Nanobody designs against an AsnC family transcriptional regulator from Paenibacillaceae

Target sequence: MQIRMLHDRPYITLDSIDRKIIDELSINARLSYTELGKEVGLSRVAVQLRINALMEHGVIEQFTIAVNPDKAGLYIPAFFDVSVDPKHLDQVAEQLKSHIFITHLFQLTGSSKLHMHGQFEDMKEMEHYIRTKLYVLPGVLNVESQIIVNSYKNRMGIRPLIPDEERL

Starting nanobody sequence (numbered sequentially along the chain): DVQLVESGGGLVQAGGSLGLSCAASGTNFRNNTFGWYRQAPGKQREMVATSYGDGDTEYADSAKGRFTISRDNAKNTVYLQMNSLKPEDTAVYYCNYLGYTPSLRSRGYWGQGTQVTVSS

The two are predicted to dock like this:
Amino acid sequence: MQIRMLHDRPYITLDSIDRKIIDELSINARLSYTELGKEVGLSRVAVQLRINALMEHGVIEQFTIAVNPDKAGLYIPAFFDVSVDPKHLDQVAEQLKSHIFITHLFQLTGSSKLHMHGQFEDMKEMEHYIRTKLYVLPGVLNVESQIIVNSYKNRMGIRPLIPDEERL
Amino acid sequence: DVQLVESGGGLVQAGGSLGLSCAASGTNFRNNTFGWYRQAPGKQREMVATSYGDGDTEYADSAKGRFTISRDNAKNTVYLQMNSLKPEDTAVYYCNYLGYTPSLRSRGYWGQGTQVTVSS
Repeated sequence: MQIRMLHDRPYITLDSIDRKIIDELSINARLSYTELGKEVGLSRVAVQLRINALMEHGVIEQFTIAVNPDKAGLYIPAFFDVSVDPKHLDQVAEQLKSHIFITHLFQLTGSSKLHMHGQFEDMKEMEHYIRTKLYVLPGVLNVESQIIVNSYKNRMGIRPLIPDEERL
Repeated sequence: DVQLVESGGGLVQAGGSLGLSCAASGTNFRNNTFGWYRQAPGKQREMVATSYGDGDTEYADSAKGRFTISRDNAKNTVYLQMNSLKPEDTAVYYCNYLGYTPSLRSRGYWGQGTQVTVSS
């Protein structure tokens, strides 16, 4: 792993072993360092040092779990497009960050809009959220929502770093 | 498309009563959620009352016991009866409709607002 500066921001160059480690852990984060070393051709200690470095530099942000929201009682996954007065964009975004129903919040290119994802137990909870928490925010001009009816793919985090032809 | 027209605003003395109405067109009124909001000058917009499609209602703490939301499905109209009015109730009142498509996409629709002024 190498750290470089681009436009006064650090950026990291991952070697092929770092990329393999990330790809393997993205499939199964419960791999032991010994098992992972077998996959990437390193000793247990060498794997541990690489993972520690990846964590120290924020390449690996956290170890966590992927939970199926529907099986946890969150039956209503929804997308929101929130149109915002440009003068209030940062203030609205800061308020939305604190909302427990919201799992992702993005500013998109184009017009002054925030895109966010939410998870709700039922339609009544979602409607209550829209009516009492969104419609009352200063600077919110319009709220549109869409409910996800089918989830065909939901890859958590990062796409594979190793090209398919190298996996043959 | 959906249009909402409020009426019934005006000037009233403290302790008095006023009835607001909101006529909706361009929607299947039955089974949909309607609500009243208000915004006083220099203040954040707040929810006042909600009429859910299943018949449930919800009120802000400031409105409970004084205000009543109702609907008439035959007239496509939602009402807000306001009793025991206080100067703090002075605001522009807006009717809101939260509409759904068959694909469960939702959008909020708003009327132009009606002014309510409560004199002390």

All structures and binding effects described here were predicted by computation and were not measured in the laboratory.

1. Thr33→Ser, in CDR1 of the nanobody, was predicted to bind better than the starting design. Threonine had hydrogen-bonded to Glu127 and rested against Arg131, both on a target helix. Serine kept the bond to Glu127 and added hydrogen bonding to Arg131, including through the backbone. Removing the methyl group probably let the hydroxyl settle between these charged side chains. This design became the current lead.

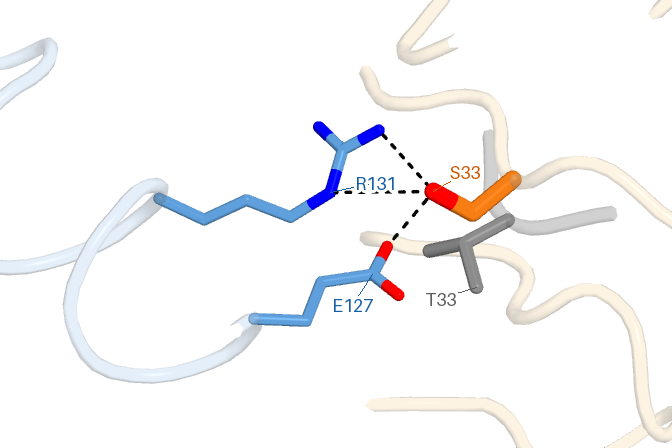
Thr33→Ser beside target Glu127 and Arg131, with the old side chain in gray, the new one in orange and target residues in blue. Throughout, dashed lines are the polar contacts of just the one model drawn; some don't hold up in repeat predictions, and the text doesn't count them.

2. With Leu98→Asp in CDR3, predicted affinity was much lower than for the current lead. Leucine had lain against target Glu127, whereas the aspartate design could not be placed reliably on the target. The replacement probably removed useful nonpolar surface while bringing a negative charge close to the glutamate. Leu98 was retained.

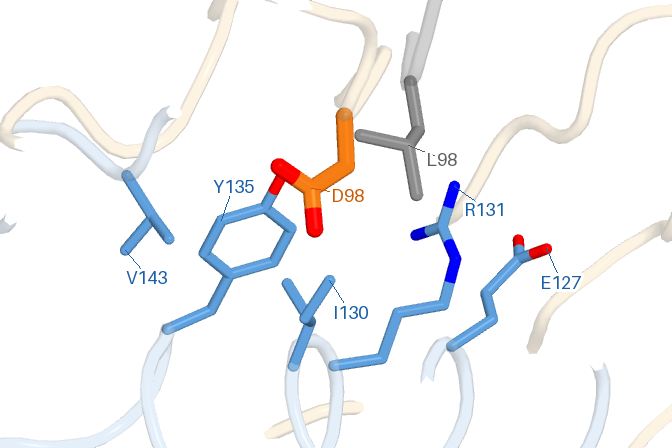
Leu98→Asp, laid onto the earlier design's pose, with target Glu127, Ile130, Arg131, Tyr135 and Val143.

3. The modelled interface deteriorated with Thr50→Val in CDR2. Both side chains lay against target Arg131, and binder Tyr100 even gained a hydrogen bond to Glu127, so the contacts did not explain the result. Valine has threonine's shape without its hydroxyl, which may matter beside an arginine. The replacement was dropped.

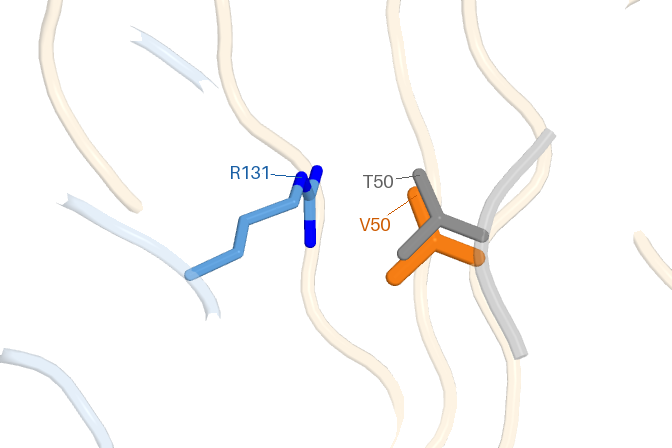
Thr50→Val next to target Arg131.

4. Phe34→Trp/Tyr100→Thr/Arg107→Trp was predicted to bind far worse. In CDR1, position 34 only grazed target Arg131 with either ring. In CDR3, Thr100 lost the tyrosine's faint contact with Met123, and Trp107 merely brushed the target strand at Asn142, Val143 and Glu144, where arginine had formed a salt bridge with Glu144. Losing that charge pair was a plausible cause, although the replacements could not be separated. None was kept.

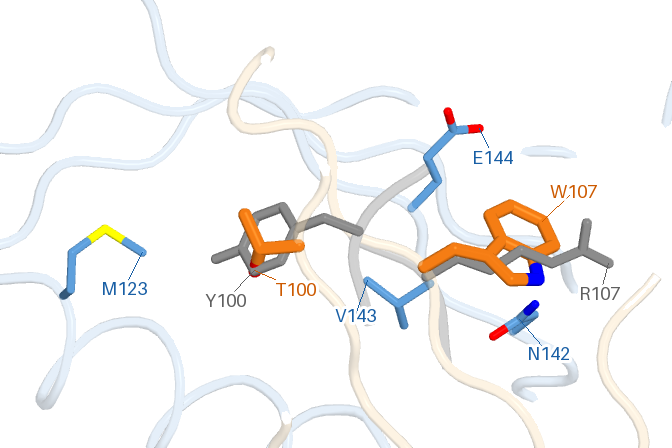
Arg107→Trp and Tyr100→Thr with target Met123, Asn142, Val143 and Glu144.

5. For Ser33→Thr/Thr101→Asn/Arg107→Lys, predicted affinity fell sharply, and no dependable binding arrangement emerged. The first replacement reversed the favorable change of design 1, while Thr101 in CDR3 had made no lasting target contact. Lysine preserved the charge at 107 but lacks the broad guanidinium group with which arginine could engage target Glu144. The share of each replacement was unresolved, and the current lead stood.

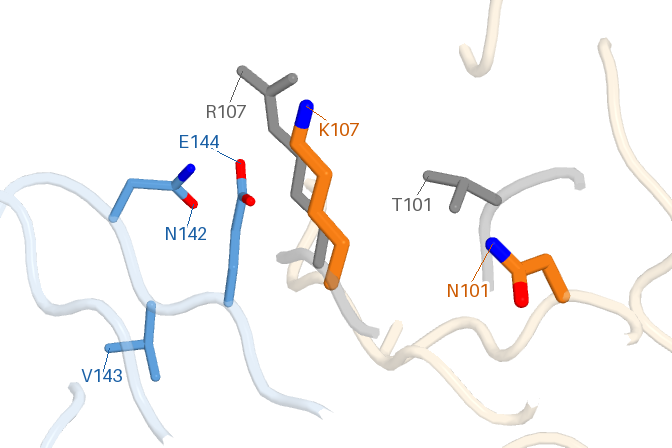
Arg107→Lys and Thr101→Asn with target Asn142, Val143 and Glu144.

6. Asp56→Tyr, in CDR2, was predicted to bind worse. Aspartate had formed a salt bridge with Lys124 on the target helix, but tyrosine made only glancing contact with it. A neutral ring evidently offered this lysine less than a complementary charge did, and Asp56 stayed.

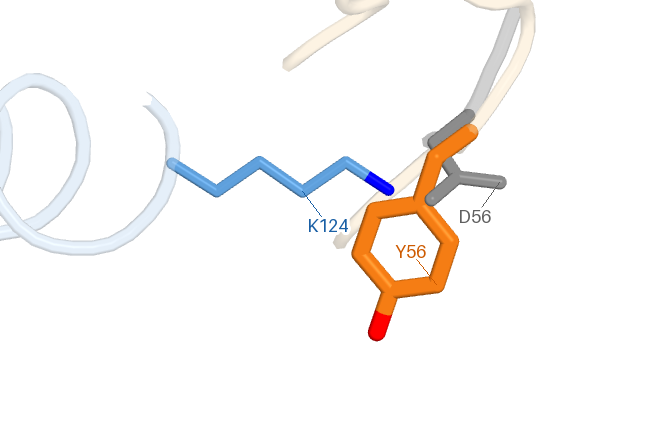
Asp56→Tyr beside target Lys124.

7. Arg107→Asn caused the modelled interface to deteriorate severely. Arginine had both lain along target Glu144 and paired with its charge, whereas the asparagine design yielded no trustworthy complex. Asparagine is neutral and much shorter. Together with the lysine and tryptophan designs, this isolated replacement suggested that the site favored arginine's reach and positive charge, and it was not adopted.

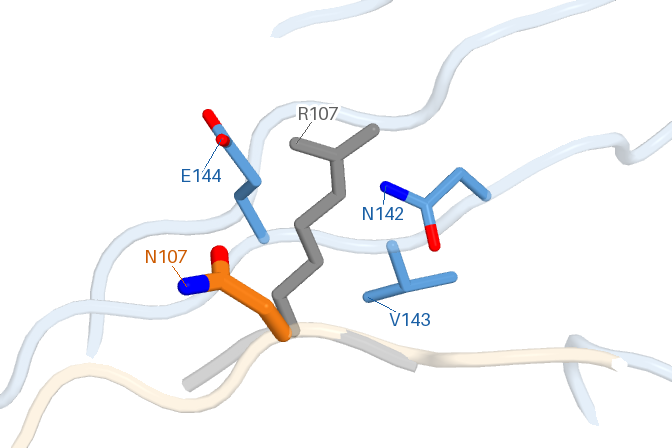
Arg107→Asn with target Asn142, Val143 and Glu144.

8. Predicted affinity was far lower with Asn96→Trp, at the base of CDR3. Asparagine had hydrogen-bonded to target Arg131 and rested against Tyr135 in the loop following the helix. With tryptophan, the nanobody's position on the target was uncertain. The indole was probably too large for this space and could not reproduce the amide's hydrogen bond. Asn96 remained.

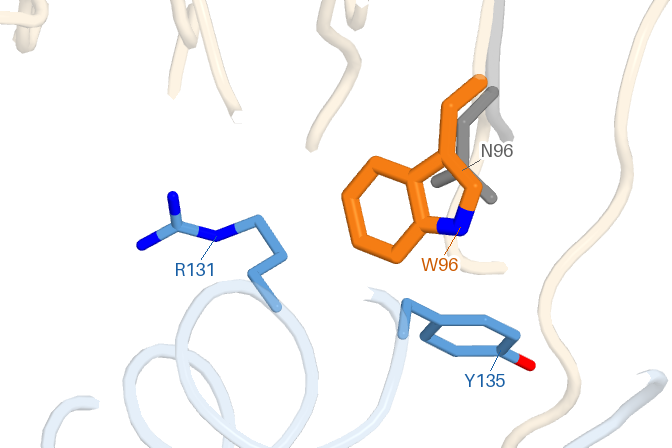
Asn96→Trp with target Arg131 and Tyr135.

9. The Ser33→Trp design was predicted to bind much worse and gave no reliable placement. Serine's hydroxyl had been within hydrogen-bonding distance of both target Glu127 and Arg131. Because even threonine had been less favorable here, a bulky ring probably crowded the helix as well as removing the hydroxyl. Serine was kept.

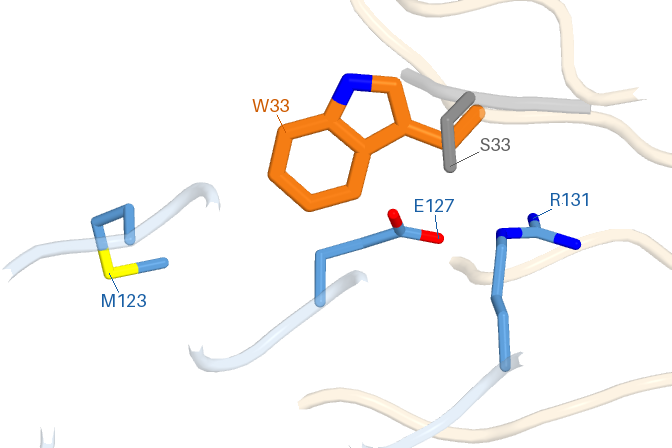
Ser33→Trp with target Met123, Glu127 and Arg131.

10. Gly108→Tyr, in CDR3, left predicted affinity essentially unchanged. Glycine had only skimmed target Tyr135, Asn142 and Val143, while the new ring settled against Ile130, Arg131 and Tyr135. However, binder Ser33 lost its backbone hydrogen bond to Arg131, and binder Asn96 no longer rested on Tyr135. The gains and losses appeared to cancel, and the replacement was not carried forward.

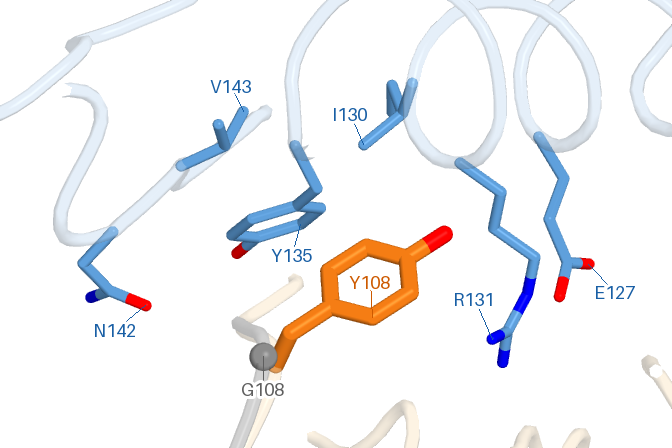
Gly108→Tyr with target Glu127, Ile130, Arg131, Tyr135, Asn142 and Val143.

11. With Thr50→Gln/Asp56→Trp/Arg105→His, the modelled interface deteriorated greatly, and the complex could not be predicted with confidence. In the current lead, Thr50 had lain against target Arg131 and Asp56 had paired with Lys124. Arg105, in CDR3, had paired with Glu144 and leaned on Gln146. Neither tryptophan nor a largely neutral histidine would be expected to sustain those salt bridges, but no single replacement could be blamed. All were discarded.

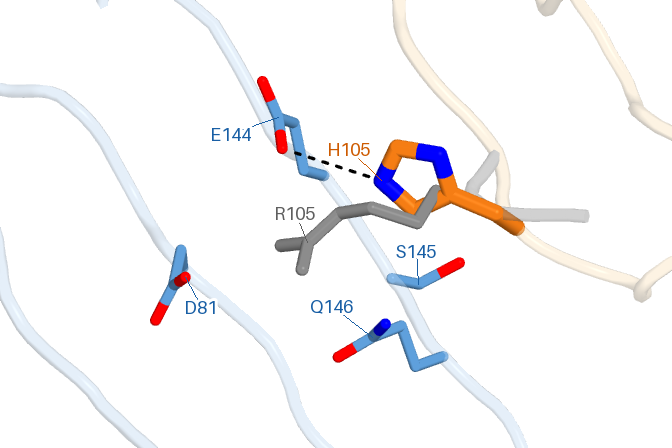
Arg105→His with target Asp81, Glu144, Ser145 and Gln146.

12. Ser33→Asp was predicted to bind far worse. Serine's hydrogen bonds to target Glu127 and Arg131 gave way to a carboxylate close to the like-charged Glu127. Elsewhere in the binder, Thr50 gained a hydrogen bond to Arg131, but Tyr52 lost contact with Glu127. Repulsion probably outweighed any attraction to the nearby arginine, again pointing to a small, neutral hydroxyl at 33. The current lead was unchanged.

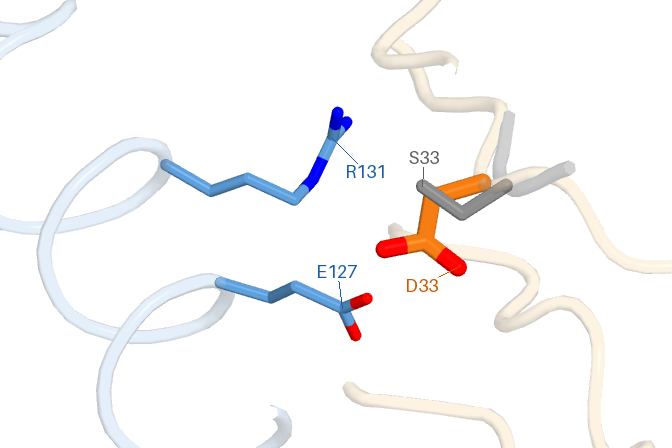
Ser33→Asp with target Glu127 and Arg131.

13. Thr50→Asp gave lower predicted affinity. Aspartate kept threonine's contact with target Arg131 and added a salt bridge to it, while binder Tyr52 gained contact with His128. These changes did not account for the outcome, although the cost of stripping water from a carboxylate may have contributed. Threonine, now favored over both a nonpolar and an acidic substitute, was retained.

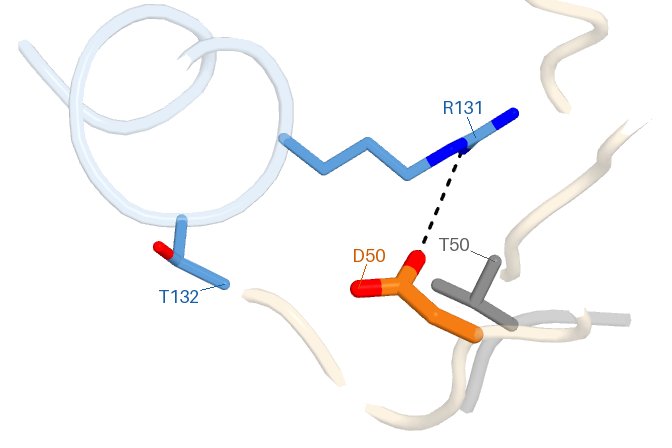
Thr50→Asp with target Arg131 and Thr132.

14. The modelled interface improved with Leu98→Phe/Tyr100→Trp/Leu104→Gly, all in CDR3. Phe98 preserved leucine's contact with target Glu127 and also reached Ile130. Whereas Tyr100 had only grazed Met123, Trp100 lay against both Met123 and Ile147. Gly104, like the leucine before it, made only faint contact with the target strand, and binder Ser106 gained a hydrogen bond to the backbone of Ser145. The larger rings probably covered the nonpolar surface between helix and strand more fully, and glycine may have eased the loop's fit, but their contributions were not isolated. This design became the current lead.

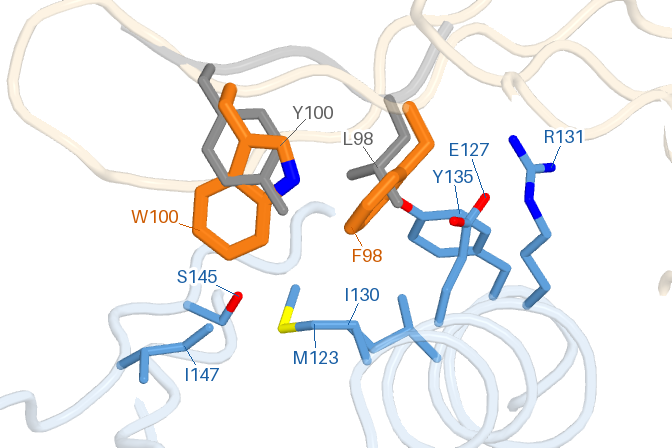
Leu98→Phe and Tyr100→Trp with target Met123, Glu127, Ile130, Arg131, Tyr135, Ser145 and Ile147.

15. Ser33→Gly/Phe34→Ala/Asp56→Tyr was predicted to bind worse than the new current lead. Gly33 kept the backbone hydrogen bond to target Arg131 but had no hydroxyl for Glu127. Ala34 grazed Arg131 as phenylalanine had, and Tyr56 lost the salt bridge to Lys124 without making any steady contact. Binder Tyr52 gained contact with Arg131. The lost polar interactions were likely contributors, consistent with design 6, though the effects were not separable. None of the replacements was kept.

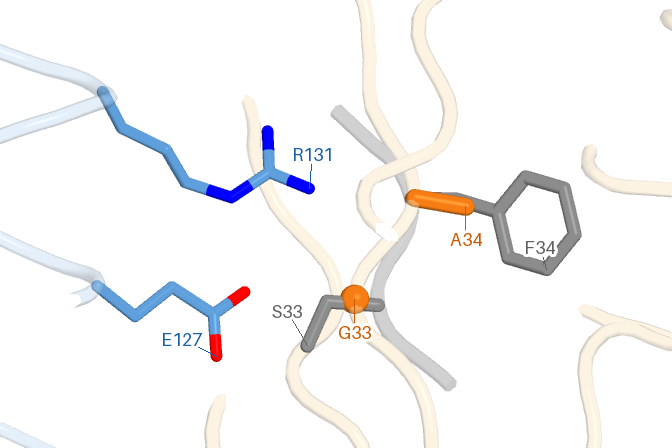
Ser33→Gly and Phe34→Ala with target Glu127 and Arg131.

The best design overall was design 14, which carried Thr33→Ser/Leu98→Phe/Tyr100→Trp/Leu104→Gly. It was predicted to bind far better than the starting nanobody, with moderate confidence in the modelled interface.

Final nanobody sequence: DVQLVESGGGLVQAGGSLGLSCAASGTNFRNNSFGWYRQAPGKQREMVATSYGDGDTEYADSAKGRFTISRDNAKNTVYLQMNSLKPEDTAVYYCNYFGWTPSGRSRGYWGQGTQVTVSS

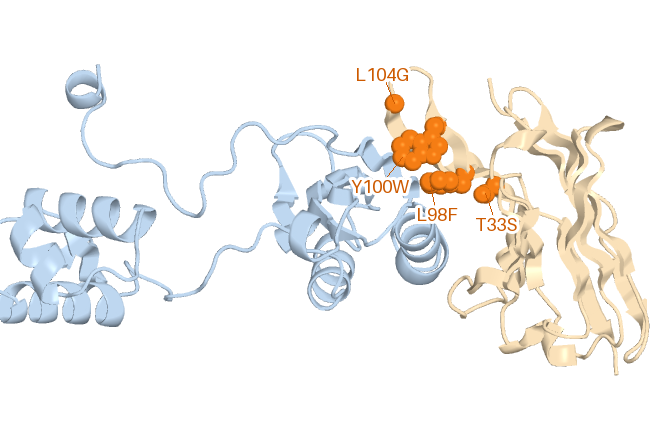
The whole final complex, with the target in pale blue, the binder in pale orange and side chains differing from the start as orange spheres.

Along the target helix, the predictions favored small polar binder residues around Glu127 and Arg131, namely Ser33, Thr50 and Asn96. Target Lys124 was met by acidic residues at binder positions 54 and 56, of which only 56 was varied. At the strand, arginine was preferred at binder position 107, opposite Glu144. In the final model, binder Arg105 also paired with Asp81 and Glu144, and Ser106 hydrogen-bonded to Ser145. Aromatic residues at 98 and 100, introduced together with Gly104, suited the nonpolar patch of target Met123, Ile130 and Ile147. Framework residues Tyr37, Gln44 and Trp110, never varied, engaged the target loop at Tyr135, Val136 and Pro138.

The predictions argued against acidic side chains at 33 or 98 near target Glu127, bulky rings at 33 or 96, and loss of the charges at 56 or 107. Additional contacts were not sufficient in themselves, since a new salt bridge at 50 came with lower predicted affinity and a new ring at 108 brought no net gain.